# A minibinder against 2-amino-4-hydroxy-6-hydroxymethyldihydropteridine diphosphokinase

The starting design was a 73-residue, four-helix minibinder set against bacterial 2-amino-4-hydroxy-6-hydroxymethyldihydropteridine diphosphokinase, an enzyme of folate synthesis.

Target sequence: MFILSPKEGEGREGTVAIVYLGIGTNLGRRRKNIETALRLLKRKKIKINQVSFFFKTRPEEGVKGSYFLNGVAEIETELPPQKLLKFLKETEERLGRKINHKRKEPRTIDLDILFYNSLILNEPDLIIPHPGFNKRKFVLRPLNEIAPSFKDPVTRKKIETLFKENCSARL

Starting binder sequence: QRPFVYEDKPRYPEWNSAFERMRRLVREASQGESPEIIREKTRKAEEIMASLPTEGLPPEIRENLNTLLVILN

Structure prediction before any mutation:
């Protein structure tokens, strides 16, 4: 077994970001897909600090497939946002996500950047915080489990506040 | 256009302690611990898995705890 270790004097000082990833899967061996994705993150030297419970959730209206497993991970990475996105897309492709996927088709794995530190980024291919995070119970609930005190940089509200506001039975 | 998702998974509060212990082990291992300390955390995580009942355990509990064990290594 080969394990890449850091060299003496090489640190993650000043360049390490705390990132929250949304993780979803509704195709194939769902638990195995999640485990494989997490192992690939570790092989890329991304630290996994916490992982939420993965909840069985119903797909959004019109999405094909039976059920999702959804959860969130807190990670640490030295990758800048665009390089992290590229790696996540490569990981999705490696696990069999179809390129040019039509909406509503089942997915082997989805890996979404929810937050990258307190960054607010609005690029054509990358929007941080993730634009739908606060309206989706399958995101807010696992995020609230592991990061209730984290503040959304846009609203300045804690995740637990957003969860209470947006995940009532009426939603 | 409002998205909605129903949460279908039952709650299992009696297992919260096991998850908290496993998540703590994962965080401690992630903090750049030596290989020896990571092996110690993995052993403790395996003890948690071994302590789970063979009967009456909802499959989701074992599956989620095992996911945490997998990422310790």

All structures and binding outcomes here are predictions from modeled interfaces, not measurements.

Binder helix 4 laid Glu60 and Asn64 against target Phe53, Val70 against target Glu35, and Ile71 against target Leu38 and Val51. From helix 2, binder Phe19 also met target Phe53, while binder Arg23 and Arg27 formed salt bridges with target Glu145 and Glu74, respectively. In helix 1, binder Lys9 rested on target Phe55.

## Round 1: E7M+V26H+I71E

The predicted effect of E7M+V26H+I71E on binding was strongly detrimental. Binder Glu7 and Val26 had only grazed the target, whereas Ile71 had nestled against target Leu38 and Val51. The variant could not be placed reliably. A charge in that hydrophobic patch is a plausible cause, although no swap was isolated.

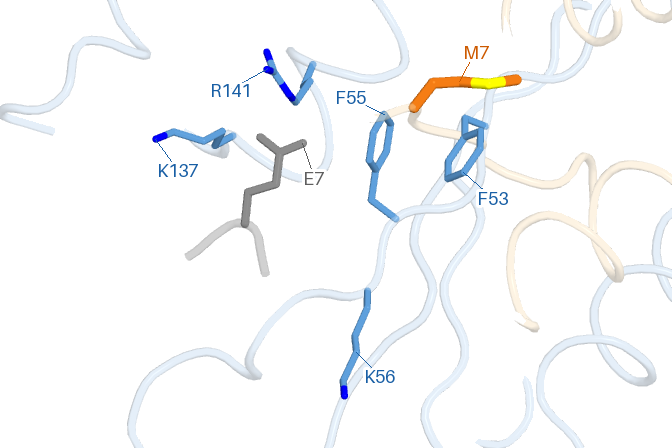
E7M overlaid on the earlier pose, with the old side chain gray, the new one orange, and target Phe53, Phe55, Lys56, Lys137 and Arg141 blue. In every panel, a dashed line is a polar contact in that particular model; some don't hold up in repeat predictions, and the text doesn't count them.

## Round 2: F4M+L72R

In summary, F4M+L72R was a large predicted setback. Binder Phe4, in the opening loop, had no stable partner, and binder Leu72, in helix 4, only brushed target Lys42. No dependable binding arrangement emerged for the variant, which these sparse contacts do not explain.

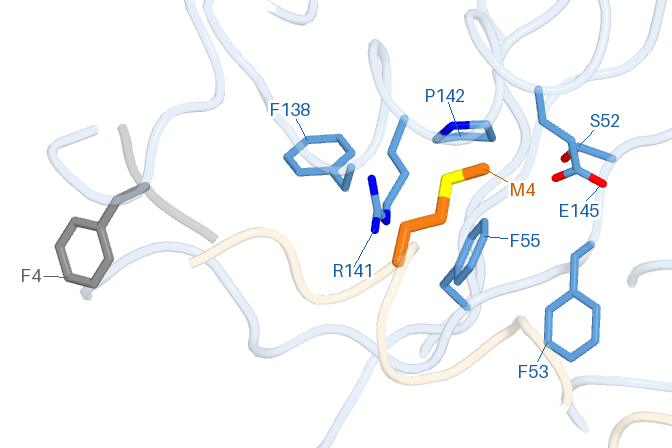
F4M overlaid on the earlier pose, with target residues including Phe53, Phe55, Phe138 and Arg141.

## Round 3: Y6Q+L72Y

Against the running best, still the starting design, Y6Q+L72Y was predicted to give a much poorer binder. Binder Tyr6 in helix 1 had skimmed target Lys56, Thr57 and Arg58, but glutamine held no lasting contact. Binder Tyr72, like the leucine, scarcely reached target Lys42. The binder changed position, perhaps at greater cost than these small local differences suggest.

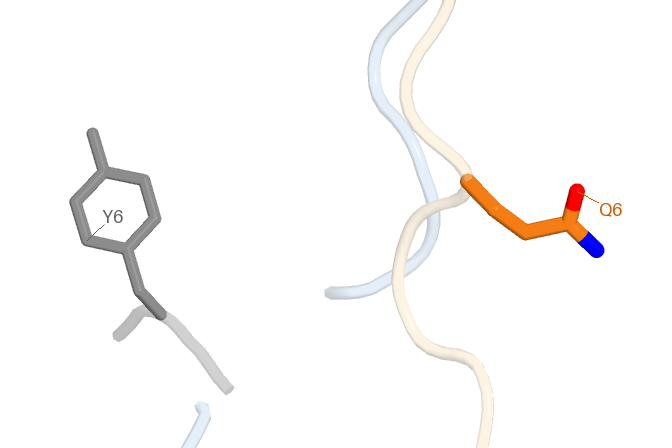
Y6Q with the old binder overlaid on the new pose and no target residue near enough to draw.

## Round 4: D8Y+N73E

The D8Y+N73E variant showed essentially unchanged predicted binding. In helix 1, binder Tyr8 leaned on target Arg141, where aspartate had lacked a stable contact, and the terminal residue remained marginal to target Lys42. Binder Gln31 gained a hydrogen bond to target Glu76. The added contacts brought no clear benefit, and neither swap was kept.

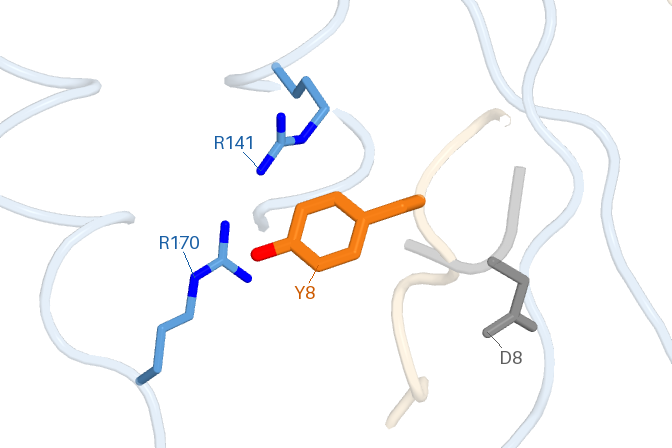
D8Y with target Arg141 and Arg170, the old binder overlaid on the new pose.

## Round 5: T67F

The predicted effect of T67F on binding was favorable. Binder Thr67 in helix 4 had only lightly touched target Arg31, Ile34, Glu35 and Leu38. Phenylalanine packed against all of these and target Phe54. The ring probably filled a partly hydrophobic recess too large for threonine, outweighing the lost polar links from binder Glu63 and Asn64 to target Arg31. This variant became the running best.

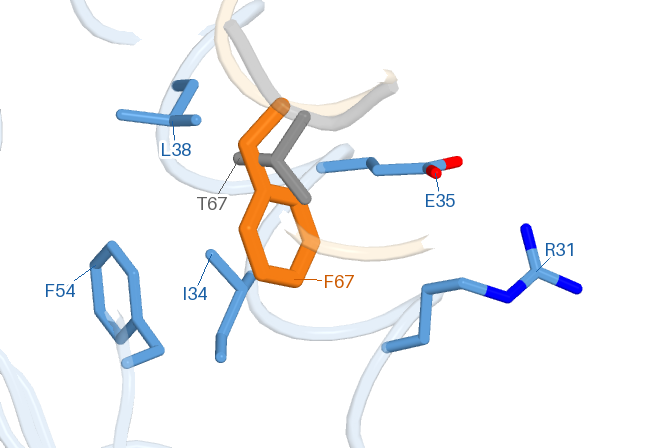
T67F with target Arg31, Ile34, Glu35, Leu38 and Phe54.

## Round 6: N64M+N66R

N64M+N66R amounted to a large predicted setback. In helix 4, binder Met64 still lay against target Phe53 and Phe54 but lacked the amide through which asparagine had hydrogen-bonded to the Phe54 backbone. Binder Arg66, like asparagine before it, only grazed target Glu35, and binder Ile71 parted from target Leu38. An unsatisfied backbone group may have contributed, though the swaps were not separated.

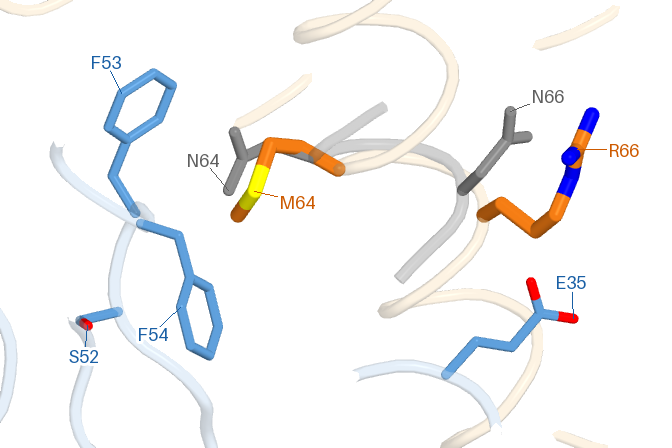
N64M+N66R with target Glu35, Ser52, Phe53 and Phe54.

## Round 7: F4Y+F19I

Against the running best, F4Y+F19I was predicted to give a poorer binder. Binder Phe4 by now rested on target Arg58 and Phe138, whereas the more polar tyrosine merely brushed target Thr57 and Lys137. Binder Phe19 had covered target Ser52 and Phe53, but isoleucine reached only Phe53. Reduced packing at either site could account for the decline.

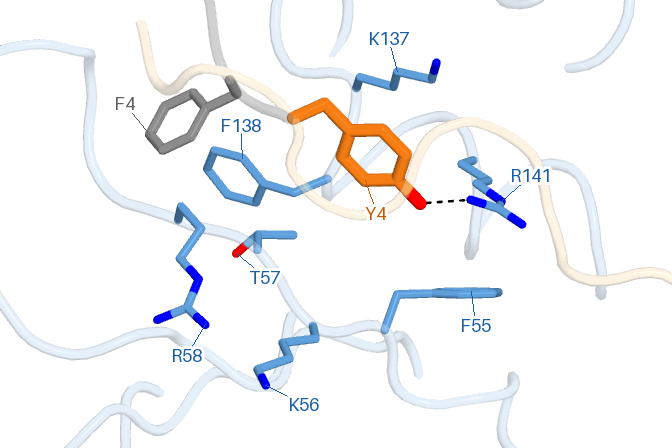
F4Y with target residues including Thr57, Arg58, Lys137 and Phe138.

## Round 8: D8Q+F19V

The D8Q+F19V variant showed poorer predicted binding. In the running best, binder Asp8 formed a salt bridge with target Arg141; neutral glutamine lost it and only skimmed target Phe55. Binder Val19 gave up the hold on target Ser52 and Phe53, presumably being too short. Either loss could have mattered.

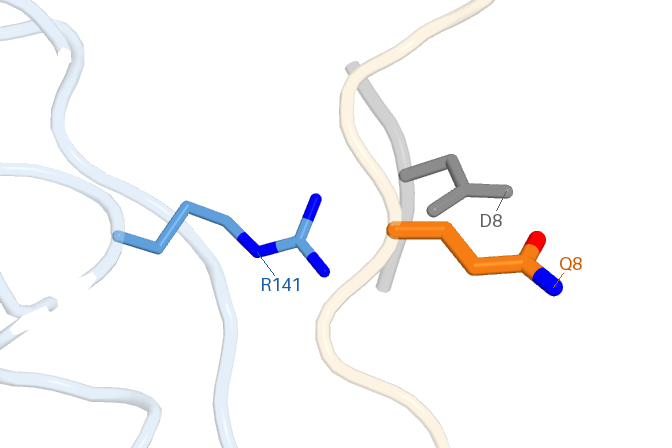
D8Q with target Arg141.

## Round 9: V5T+K9T+N73Q

The computed effect of V5T+K9T+N73Q on binding was favorable. Binder Val5 had lain against target Arg58, with a hydrogen bond between their backbones; threonine sat on target Phe55 instead. Binder Thr9 kept the lysine's contact with target Phe53 but not Phe55, and binder Gln73 lost a backbone hydrogen bond to target Lys42.

The binder resettled, bringing its Phe4 and Tyr6 onto target Phe53, with Tyr6 also meeting target Glu145. This aromatic cluster may have outweighed the lost polar links. All three swaps entered the running best, their separate contributions unknown.

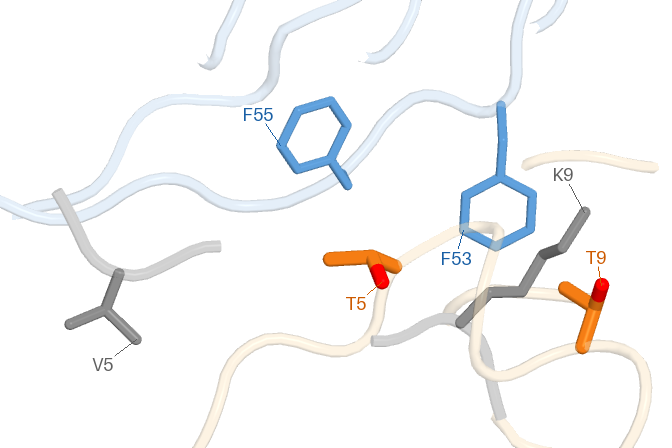
V5T+K9T with target Phe53 and Phe55, the old binder overlaid on the new pose.

## Round 10: R2K

Overall, R2K was predicted to be a neutral change. Neither arginine nor lysine at this position in the binder's opening loop engaged the target consistently, and the positive charge was preserved. The swap was not carried forward.

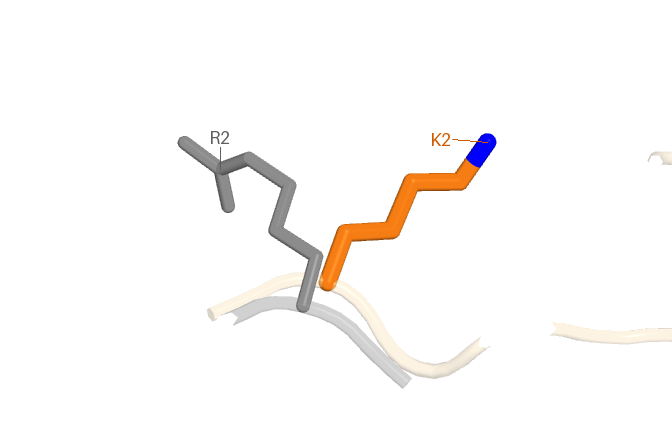
R2K, with no target residue close enough to show.

## Round 11: V26I+R43K+T54S

Against the running best, V26I+R43K+T54S was predicted to weaken binding. Binder Ile26 in helix 2, like valine, hardly touched target Ile48 and Asn49. Binder positions 43 (helix 3) and 54 (a loop) had no stable target partner before or after. The pose nevertheless moved, and binder Phe4, Thr5 and Tyr6 lost their packing on the target's Phe53 and Phe55 patch, a possible source of the decline.

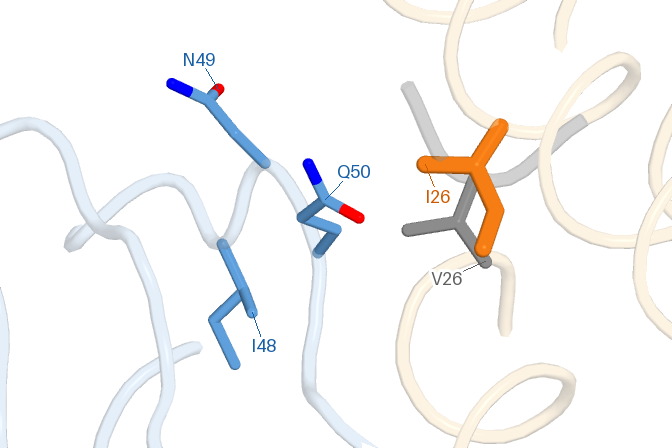
V26I with target Ile48, Asn49 and Gln50.

## Round 12: A18L

The A18L variant showed poorer modeled binding. Neither alanine nor leucine at this helix 2 position held a target contact. The binder shifted, however, taking its Phe4 and Tyr6 off target Phe53 and its Thr5 off target Phe55. The extra bulk may have acted indirectly, through the binder's own packing.

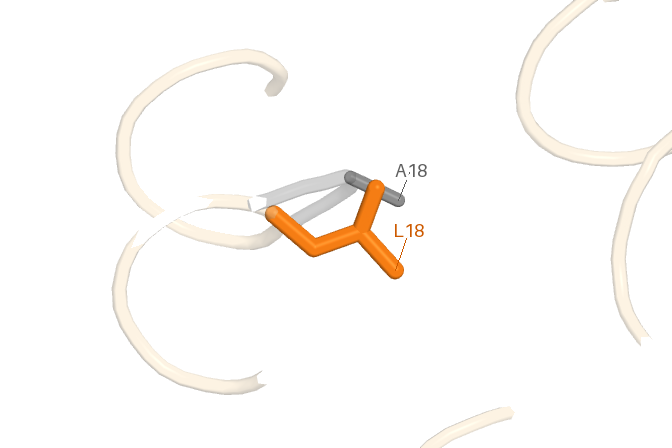
A18L, with no target residue within drawing range.

## Round 13: V26I+E28G

The predicted effect of V26I+E28G on binding was strongly detrimental. Binder position 26 again only grazed target Ile48 and Asn49, and binder position 28 had no steady partner in either form. Binder Thr5 left target Phe55, while binder Tyr6 and Thr9 left target Phe53. Glycine, a poor helix former, may have loosened helix 2, but it was not tested alone.

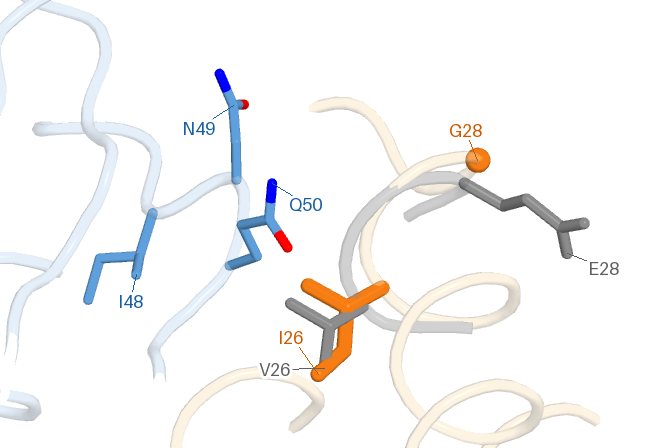
V26I+E28G with target Ile48, Asn49 and Gln50.

## Round 14: T9L+V26I+T54S

In sum, T9L+V26I+T54S was a predicted setback. Binder Leu9 reached target Phe53 and Phe55, where threonine had met only Phe53, while contacts at binder positions 26 and 54 were unchanged. Binder Thr5, Tyr6 and Phe19 lost their packing on those rings. Leucine may have crowded them out, although V26I, shared with two other poorer variants, could also have been responsible.

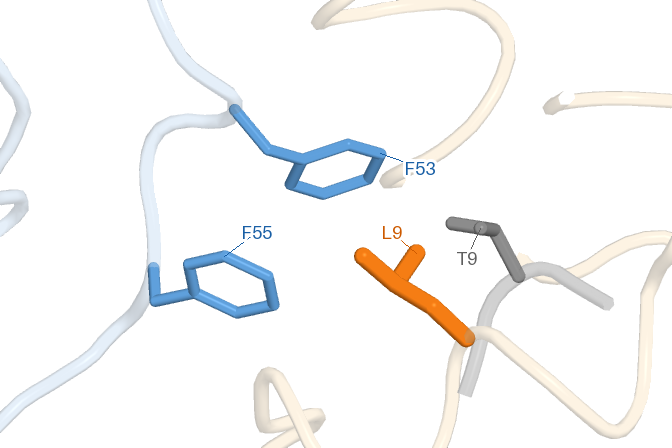
T9L with target Phe53 and Phe55.

## Round 15: P10K+R21E

Against the running best, P10K+R21E was predicted to give a better binder. Neither position contacted the target steadily before or after, and binder Glu7 lost a salt bridge to target Arg141, so the contacts do not explain the gain. Removing proline may have steadied helix 1, or the charge reversal in helix 2 may have suited the binder's fold. Both swaps were carried forward.

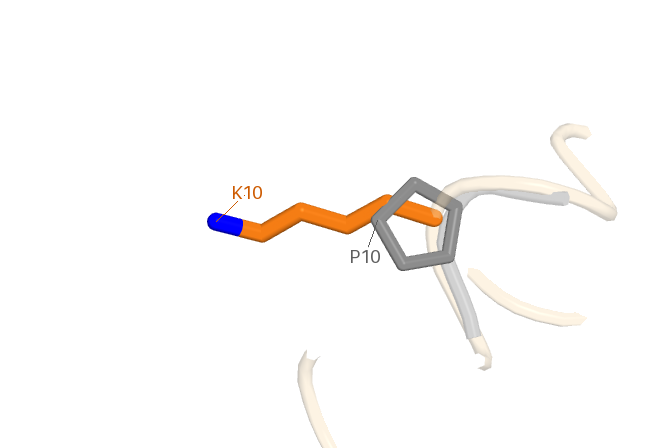
P10K, with no target residue near enough to appear.

## Round 16: R27N+I61R

The R27N+I61R variant showed much poorer predicted binding. Binder Asn27 traded the arginine's salt bridge with target Glu74 for a hydrogen bond to the backbone of target Asn49. In helix 4, binder Ile61 had pressed on target Phe53, whereas arginine found no stable partner, and binder Tyr6 also left that ring. Both the broken charge pair and the thinner hydrophobic cover may have contributed.

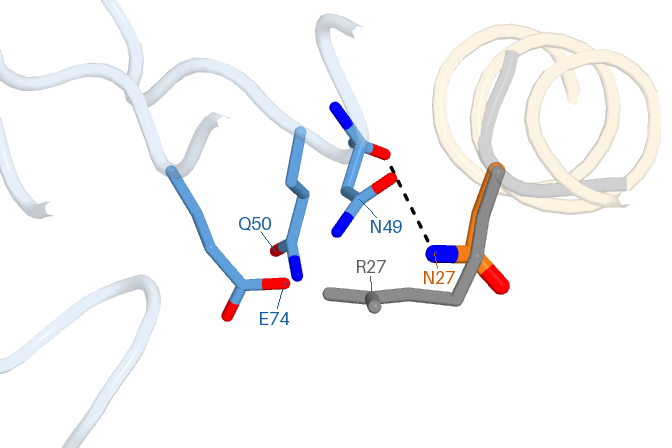
R27N with target Asn49, Gln50 and Glu74.

## Final design: V5T+K9T+P10K+R21E+T67F+N73Q

The best design overall combined the swaps from rounds 5, 9 and 15. It was predicted to bind far better than the starting design, with a confidently modeled interface.

Final binder sequence: QRPFTYEDTKRYPEWNSAFEEMRRLVREASQGESPEIIREKTRKAEEIMASLPTEGLPPEIRENLNFLLVILQ

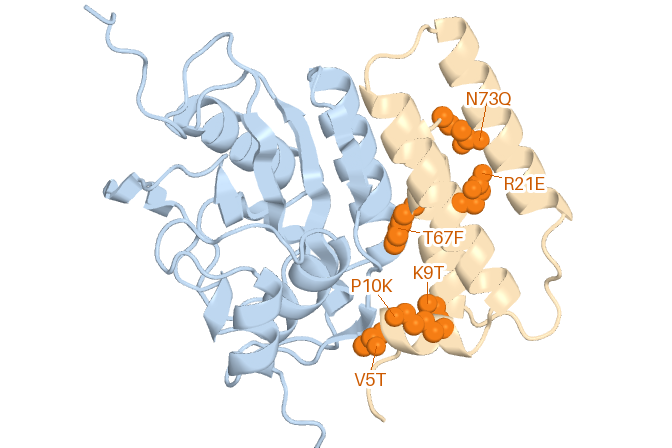
The final complex, with the target pale blue, the binder pale orange, and side chains that differ from the start as orange spheres.

## What this target wants from a binder

The predictions favored surrounding target Phe53 with aromatic and hydrophobic side chains, notably binder Phe4, Tyr6, Phe19 and Ile61. Small threonines at binder positions 5 and 9 fitted this arrangement, resting on target Phe55 and Phe53, respectively. The only gain traced to a single swap came from a large aromatic ring at binder position 67, beside target Ile34 and Phe54. Further along helix 4, aliphatic binder Leu68 and Ile71 covered target Val51, with Ile71 also reaching target Leu38 and Ile48.

Around this packing, the favored design kept an amide at binder position 64 for the backbone of target Phe54, and arginines at binder positions 23 and 27 for target Glu145 and Glu74. Away from the interface, the predictions preferred binder Lys10 and Glu21, tested as a pair.

The predictions disfavored variants with a charge at binder position 61 or 71, a smaller aliphatic residue at 19, methionine at 64, asparagine at 27, isoleucine at 26 or glycine at 28, although each came with other swaps. Leucine at binder position 18 was unfavorable on its own. Every setback after round 9 took binder Tyr6 off target Phe53, suggesting that even swaps outside the interface should be checked for their effect on that aromatic cluster.